A tyrosine sits just where the first strand of the target gives way to a loop, with acidic side chains nearby on the strand and a neighboring helix. The target is an HPF/RaiA family ribosome-associated protein from Gammaproteobacteria, and the binder is a nanobody.

Target sequence: MMKIDIQYSIGGLGHTSEADIERRLILALSKVEPHISSIIFIISQIEKNDGHLYQHCSLTISLNRIPDILIEETQKGLNSAINRVIQKATRIISRKILLGKGEGL

Starting nanobody: QVQLVESGGGLVQAGGSLRLSCAASGATVSDLSMTWFRQAPGKEREFVAAVSGIGGITTYLPSVKGRFTISRDNAKNTVYLQMSSLKPEDTAVYYCGGREIKRTRTLSGQYYWGQGTQVTVSS

Every structure and outcome here is computed, and none has been measured in the lab. Residues are numbered sequentially along each chain, not by an antibody scheme. All substitutions are in the nanobody, and each variant is compared with the parent, the best design up to that point.

## Variant 1: R99H+R103K+S108N

These three substitutions fall in CDR3. The starting nanobody cannot be placed reliably on the target, so the original residues have no assignable partners. The variant is predicted to weaken binding and is dropped. Its placement is also uncertain, leaving no structural explanation.

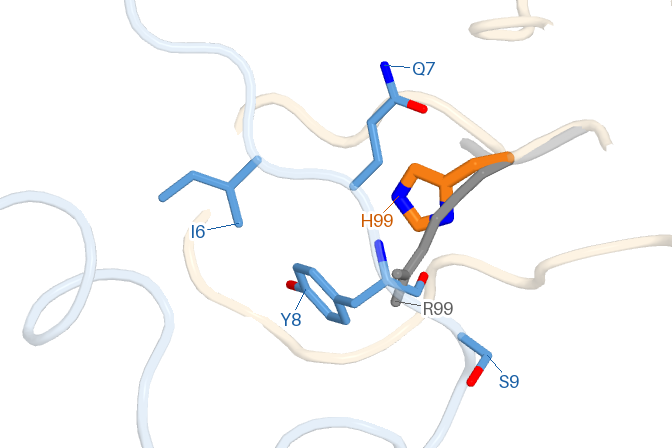
R99H near target I6, Q7, Y8 and S9, with the parent laid onto the variant's pose (old side chain gray, new orange, target blue). In every panel, a dashed line is a polar contact in that particular model; the discussion ignores those that don't recur across predictions.

## Variant 2: S52I+I54W

Two CDR2 residues, also without known partners, become bulkier hydrophobic ones. The pair is predicted to destabilize the complex. No dependable pose emerges to show why, and the starting sequence remains the parent.

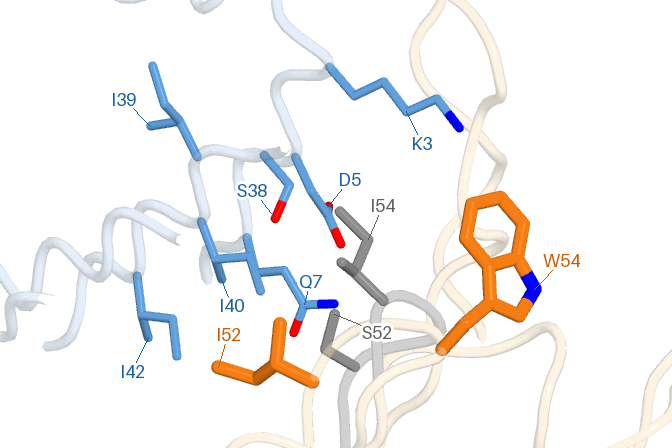
S52I+I54W beside target K3, D5, Q7 and I40.

## Variant 3: A50L+T104D+Y111R

Still without contacts to go on, A50 in CDR2 grows to leucine, while T104 and Y111 in CDR3 take on opposite charges. This combination is predicted to strengthen binding and becomes the parent.

A defined interface now appears. L50 rests against target Q7, I40 and I42. R111 hydrogen-bonds to the target's I6 backbone, Q7 and Y8, lies against Y8 and forms a salt bridge with E18. Arginine's long stem and charged, donor-rich tip seem well suited to this aromatic and acidic spot. D104 has no consistent partner, though the three effects cannot be separated.

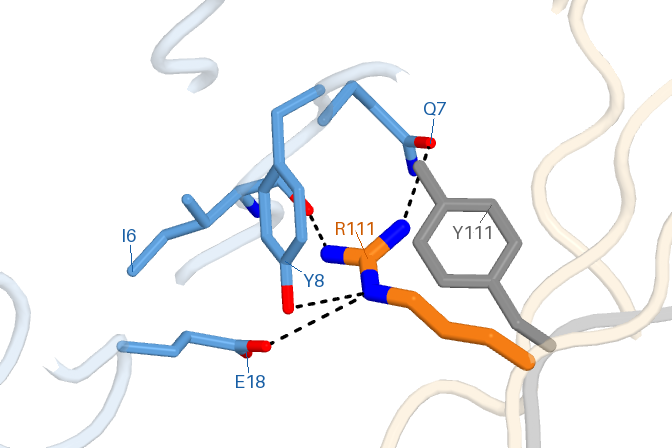
Y111R among target I6, Q7, Y8 and E18.

## Variant 4: R99A+S108R

In CDR3, R99 hydrogen-bonds to the target's I6 backbone and pairs with E18, while S108 makes no lasting contact. Replacing both is predicted to stabilize the complex, and the variant is carried forward.

A99 only grazes target Q7, R108 finds no regular partner, and binder L107 loses its packing against target E18 and E22. These contacts do not explain the gain. One possibility is that R99 and R111 were competing for the same groups.

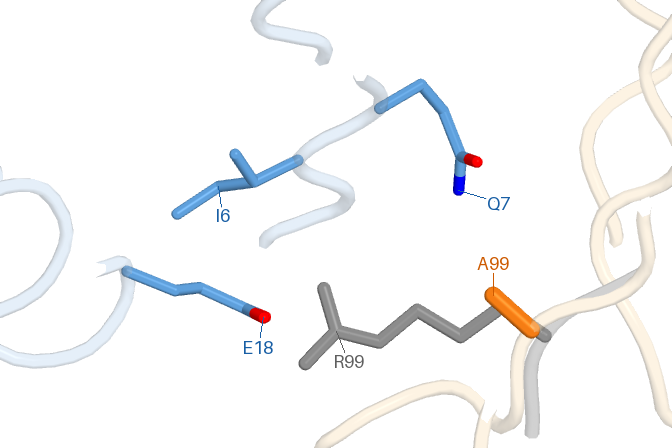
R99A beside target I6, Q7 and E18.

## Variant 5: R103Y+T106N

R103 in CDR3 lies against target K3, bringing two positive charges together, and T106 is not engaged. The substitutions are predicted to weaken binding and are discarded. Y103 still touches K3, and N106 remains free. Removing the repulsion might have been expected to help, so the cause is unclear.

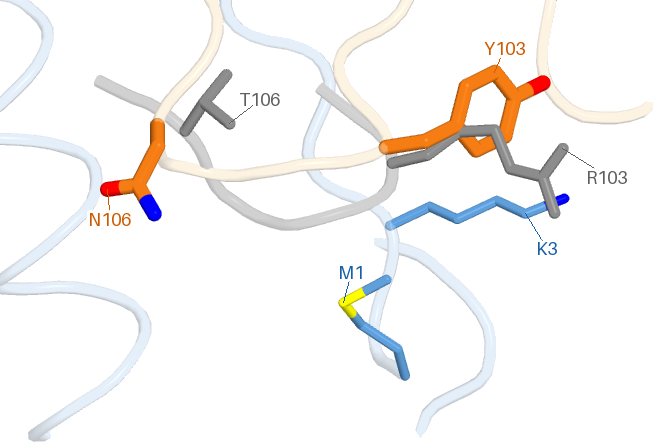
R103Y+T106N with target M1 and K3.

## Variant 6: S33R+S52V+I101Q

S33 in CDR1 and S52 in CDR2 both hydrogen-bond to target D5, whereas I101 in CDR3 has no persistent contact. This set is predicted to destabilize the complex severely, so the parent stays. The nanobody no longer has a reliable pose. Valine lacks serine's hydroxyl, and arginine may be too long for this spot despite its complementary charge.

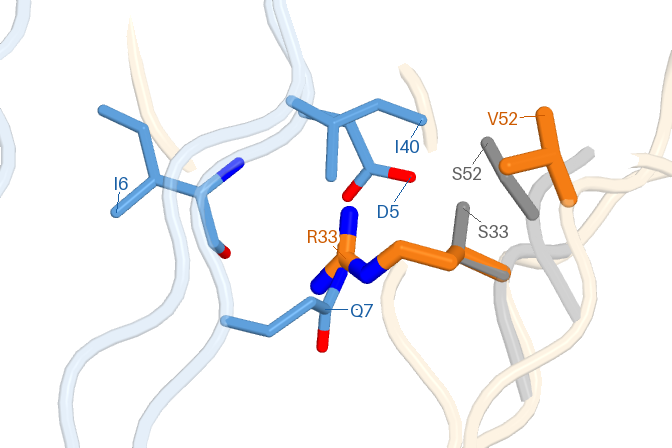
S33R+S52V laid onto the parent's pose, near target D5, I6, Q7 and I40.

## Variant 7: S52E+I54V+R105V

Alongside the bond from S52 to target D5, I54 touches target K3, D5 and S38. In CDR3, R105 leans on target I26 and pairs with E33. Predicted binding weakens sharply, and the variant is set aside. Its pose is unresolved, but a glutamate could repel D5, and V105 cannot form a salt bridge.

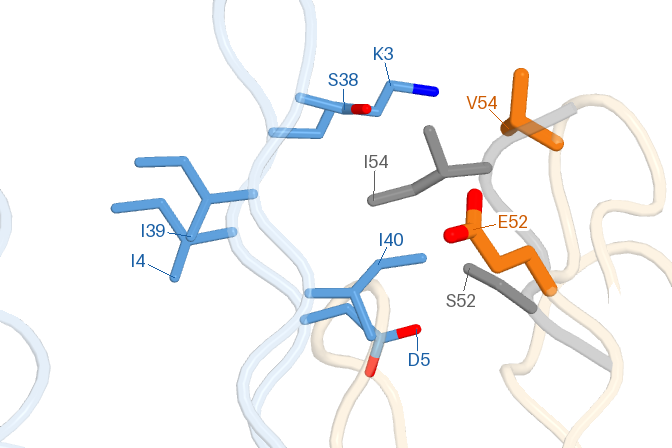
S52E+I54V superimposed on the parent's pose, with target K3, D5 and S38.

## Variant 8: I57V+R111D

I57 in CDR2, which contacts target I40, loses a methyl group. R111, engaged with target I6, Q7, Y8 and E18, reverses its charge. The result is a large predicted destabilization, and neither substitution is kept. With no trustworthy pose to inspect, repulsion between D111 and target E18 seems a likelier cause than the modest trim at 57.

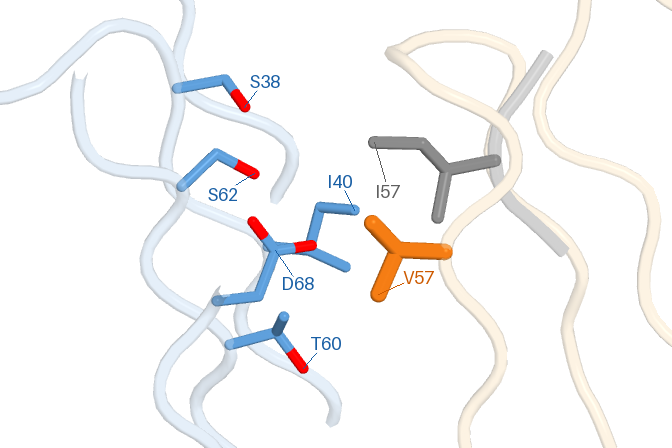
I57V near target S38, I40, T60, S62 and D68.

## Variant 9: R103G+L107G

Two CDR3 side chains disappear: R103, next to the like-charged target K3, and L107, which touches target A19. The change is predicted to strengthen binding, giving a new parent.

G103 has no stable contact, but the G107 backbone hydrogen-bonds to target E18. Binder D104 now meets target K3 and forms a backbone-to-backbone hydrogen bond with I4. Farther away, framework E44 gains contact with target Q45, while L50 loses target I42. The glycines may let CDR3 settle along the target's strand, helped by the removal of a charge clash.

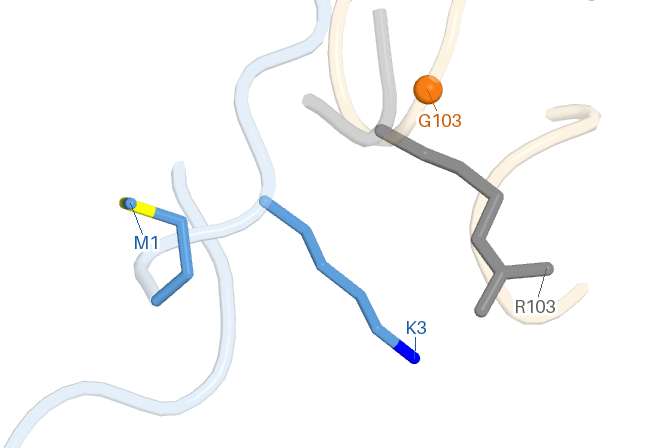
R103G next to target M1 and K3.

## Variant 10: T106M+R111I

In this parent, T106 hydrogen-bonds to target D5 and the backbones of I4 and I6. R111 holds target I6, Y8 and E18. Making both hydrophobic is predicted to weaken binding greatly, and the parent stands. No clear pose survives, plausibly because neither new side chain can reproduce those polar interactions.

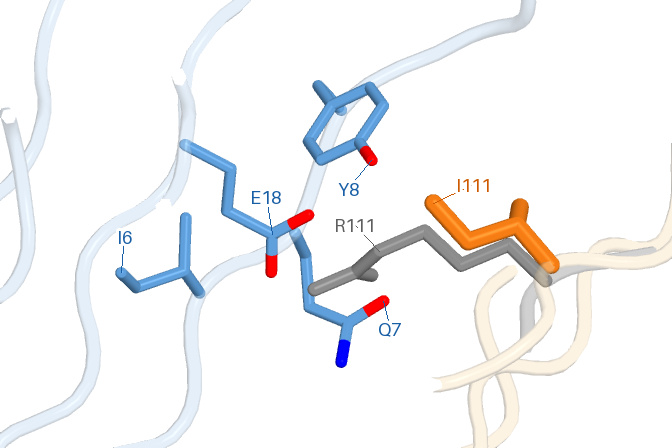
R111I placed on the parent's pose, among target I6, Q7, Y8 and E18.

## Variant 11: D104R+R108N+R111Y

D104 sits against target K3 and I4, and R108 now has a salt bridge with target E22. R111, the partner of target Y8 and E18, reverts to tyrosine. The complex is predicted to be far less stable, so the variant is dropped. Its placement is uncertain, but losing both salt bridges and adding positive charge near K3 could each contribute.

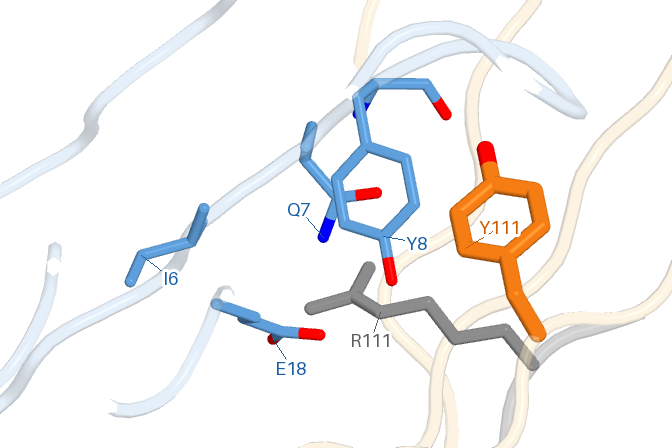
R111Y overlaid on the parent's pose, beside target I6, Q7, Y8 and E18.

## Variant 12: L50A+R108S

Two positions return to their starting residues: L50, which covers target Q7 and I40, and R108, which pairs with target E22. Together they are predicted to weaken binding substantially and are not retained.

A50 merely brushes target I42, and S108 is unengaged. Binder T35 trades packing on target Q7 for a hydrogen bond, and binder E44 loses target Q45. Alanine may leave a gap over the strands, although the missing salt bridge could also matter.

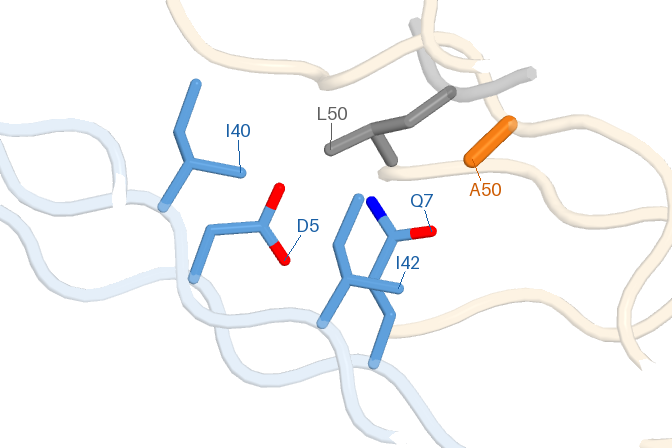
L50A with target D5, Q7, I40 and I42.

## Variant 13: G53F+R111L

G53 in CDR2, in glancing contact with target D5, gains a ring, and leucine replaces R111 beside target Y8 and E18. This is predicted to destabilize the complex heavily, leaving the parent in place.

The modelled nanobody shifts to a different pose. L111 touches target D68, I69 and L70, with a backbone hydrogen bond to D68, while F53 just reaches target E72. The move probably reflects loss of the arginine's polar network.

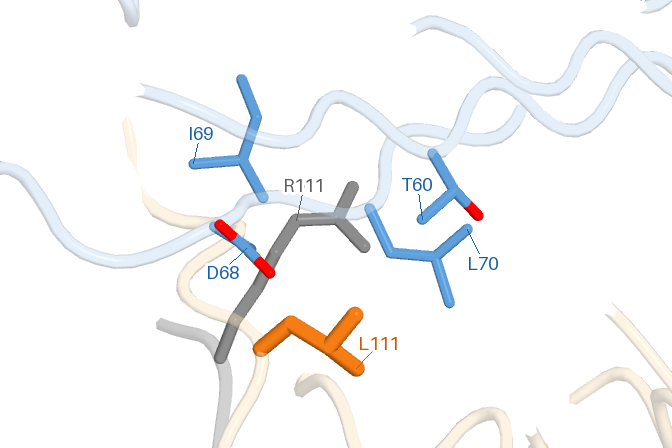
R111L near target T60, D68, I69 and L70, with the parent laid onto the variant's pose.

## Variant 14: I57A+R108S

I57 rests on target I40 and R108 pairs with target E22, and both are shortened. The variant is predicted to stabilize the complex and takes over as parent.

A57 hardly reaches I40 and S108 has no lasting partner, so the contacts offer no reason for the gain. The R108 salt bridge does appear dispensable, which points to L50A as the likelier problem in variant 12.

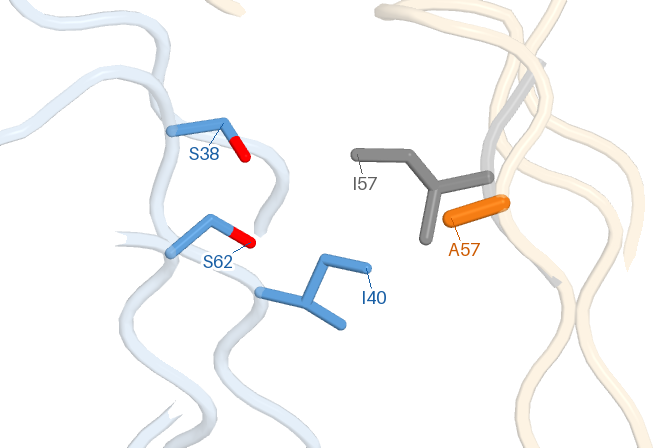
I57A beside target S38, I40 and S62.

## Variant 15: G53N+R111L

G53, still skimming target D5, becomes a polar asparagine, and leucine replaces the R111 that engages target I6, Q7, Y8 and E18. Binding is predicted to be much weaker, and the pair is discarded. As in variant 13, L111 moves to target D68, I69 and L70, with N53 grazing E72. The same shift with two different residues at 53 implicates R111L, though losing the glycine could matter too.

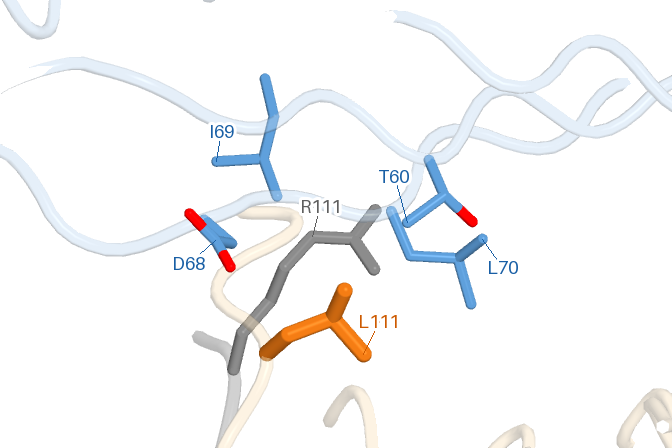
R111L with target T60, D68, I69 and L70, the parent superimposed on the variant's pose.

## Variant 16: S33D+S52W

The two serines that hydrogen-bond to target D5 become aspartate and tryptophan. This is predicted to destabilize the complex markedly, and the parent is retained. The variant cannot be placed with confidence. D33 would probably repel D5, and W52 may be too large to fit beside it.

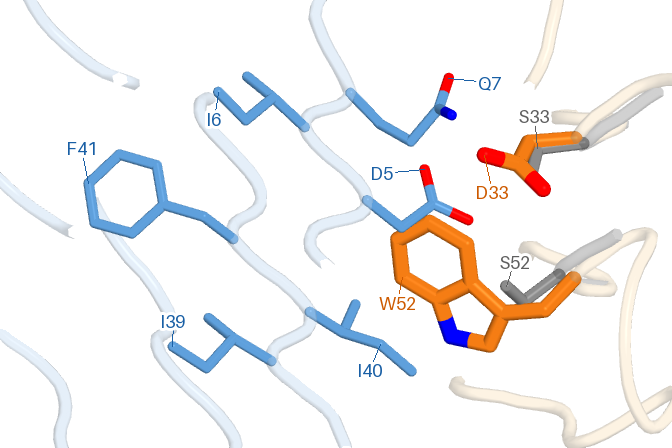
S33D+S52W laid onto the parent's pose, near target D5, Q7 and I40.

## What this target wants

The best design overall is variant 14, which carries A50L+I57A+R99A+R103G+T104D+L107G+Y111R. It has a confidently modelled interface and is predicted to bind far more strongly than the starting nanobody.

Final nanobody: QVQLVESGGGLVQAGGSLRLSCAASGATVSDLSMTWFRQAPGKEREFVALVSGIGGATTYLPSVKGRFTISRDNAKNTVYLQMSSLKPEDTAVYYCGGAEIKGDRTGSGQRYWGQGTQVTVSS

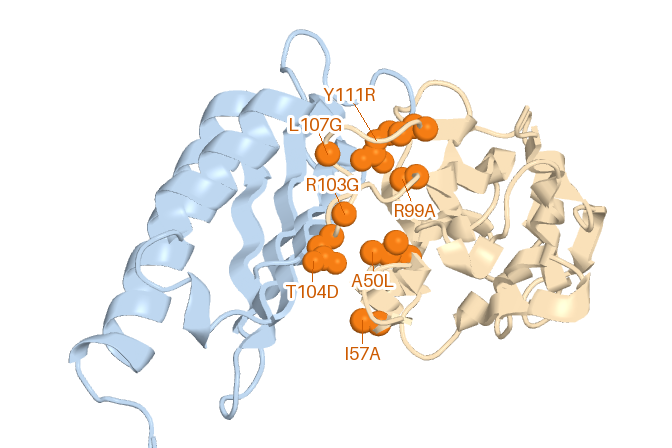
The final complex, with the target pale blue, the nanobody pale orange and side chains that differ from the start as orange spheres.

The predictions favor an arginine at binder position 111, where one side chain links the target's I6 backbone, Q7, Y8 and E18. Every variant that replaces it has much weaker predicted binding, although each also carries other substitutions. They likewise favor small hydrogen-bonding residues at 33 and 52, facing target D5, and a hydrophobic side chain of leucine's size at 50, over target Q7 and I40.

In CDR3, the preferred design has small residues at 99, 103 and 107, with D104 and T106 bonding backbone to backbone with target I4. R105 reaches target E22 and I26. The framework completes the interface: F37 and W113 lie against target Y8 and S9, F47 meets target I42, and K43 pairs with target E47.

The predictions argue against bulky or acidic side chains beside target D5, against shrinking L50 and against trading R111 for an acidic or hydrophobic residue. Beyond that core, extra contacts need not help, since several of the predicted gains come from variants that cut side chains back.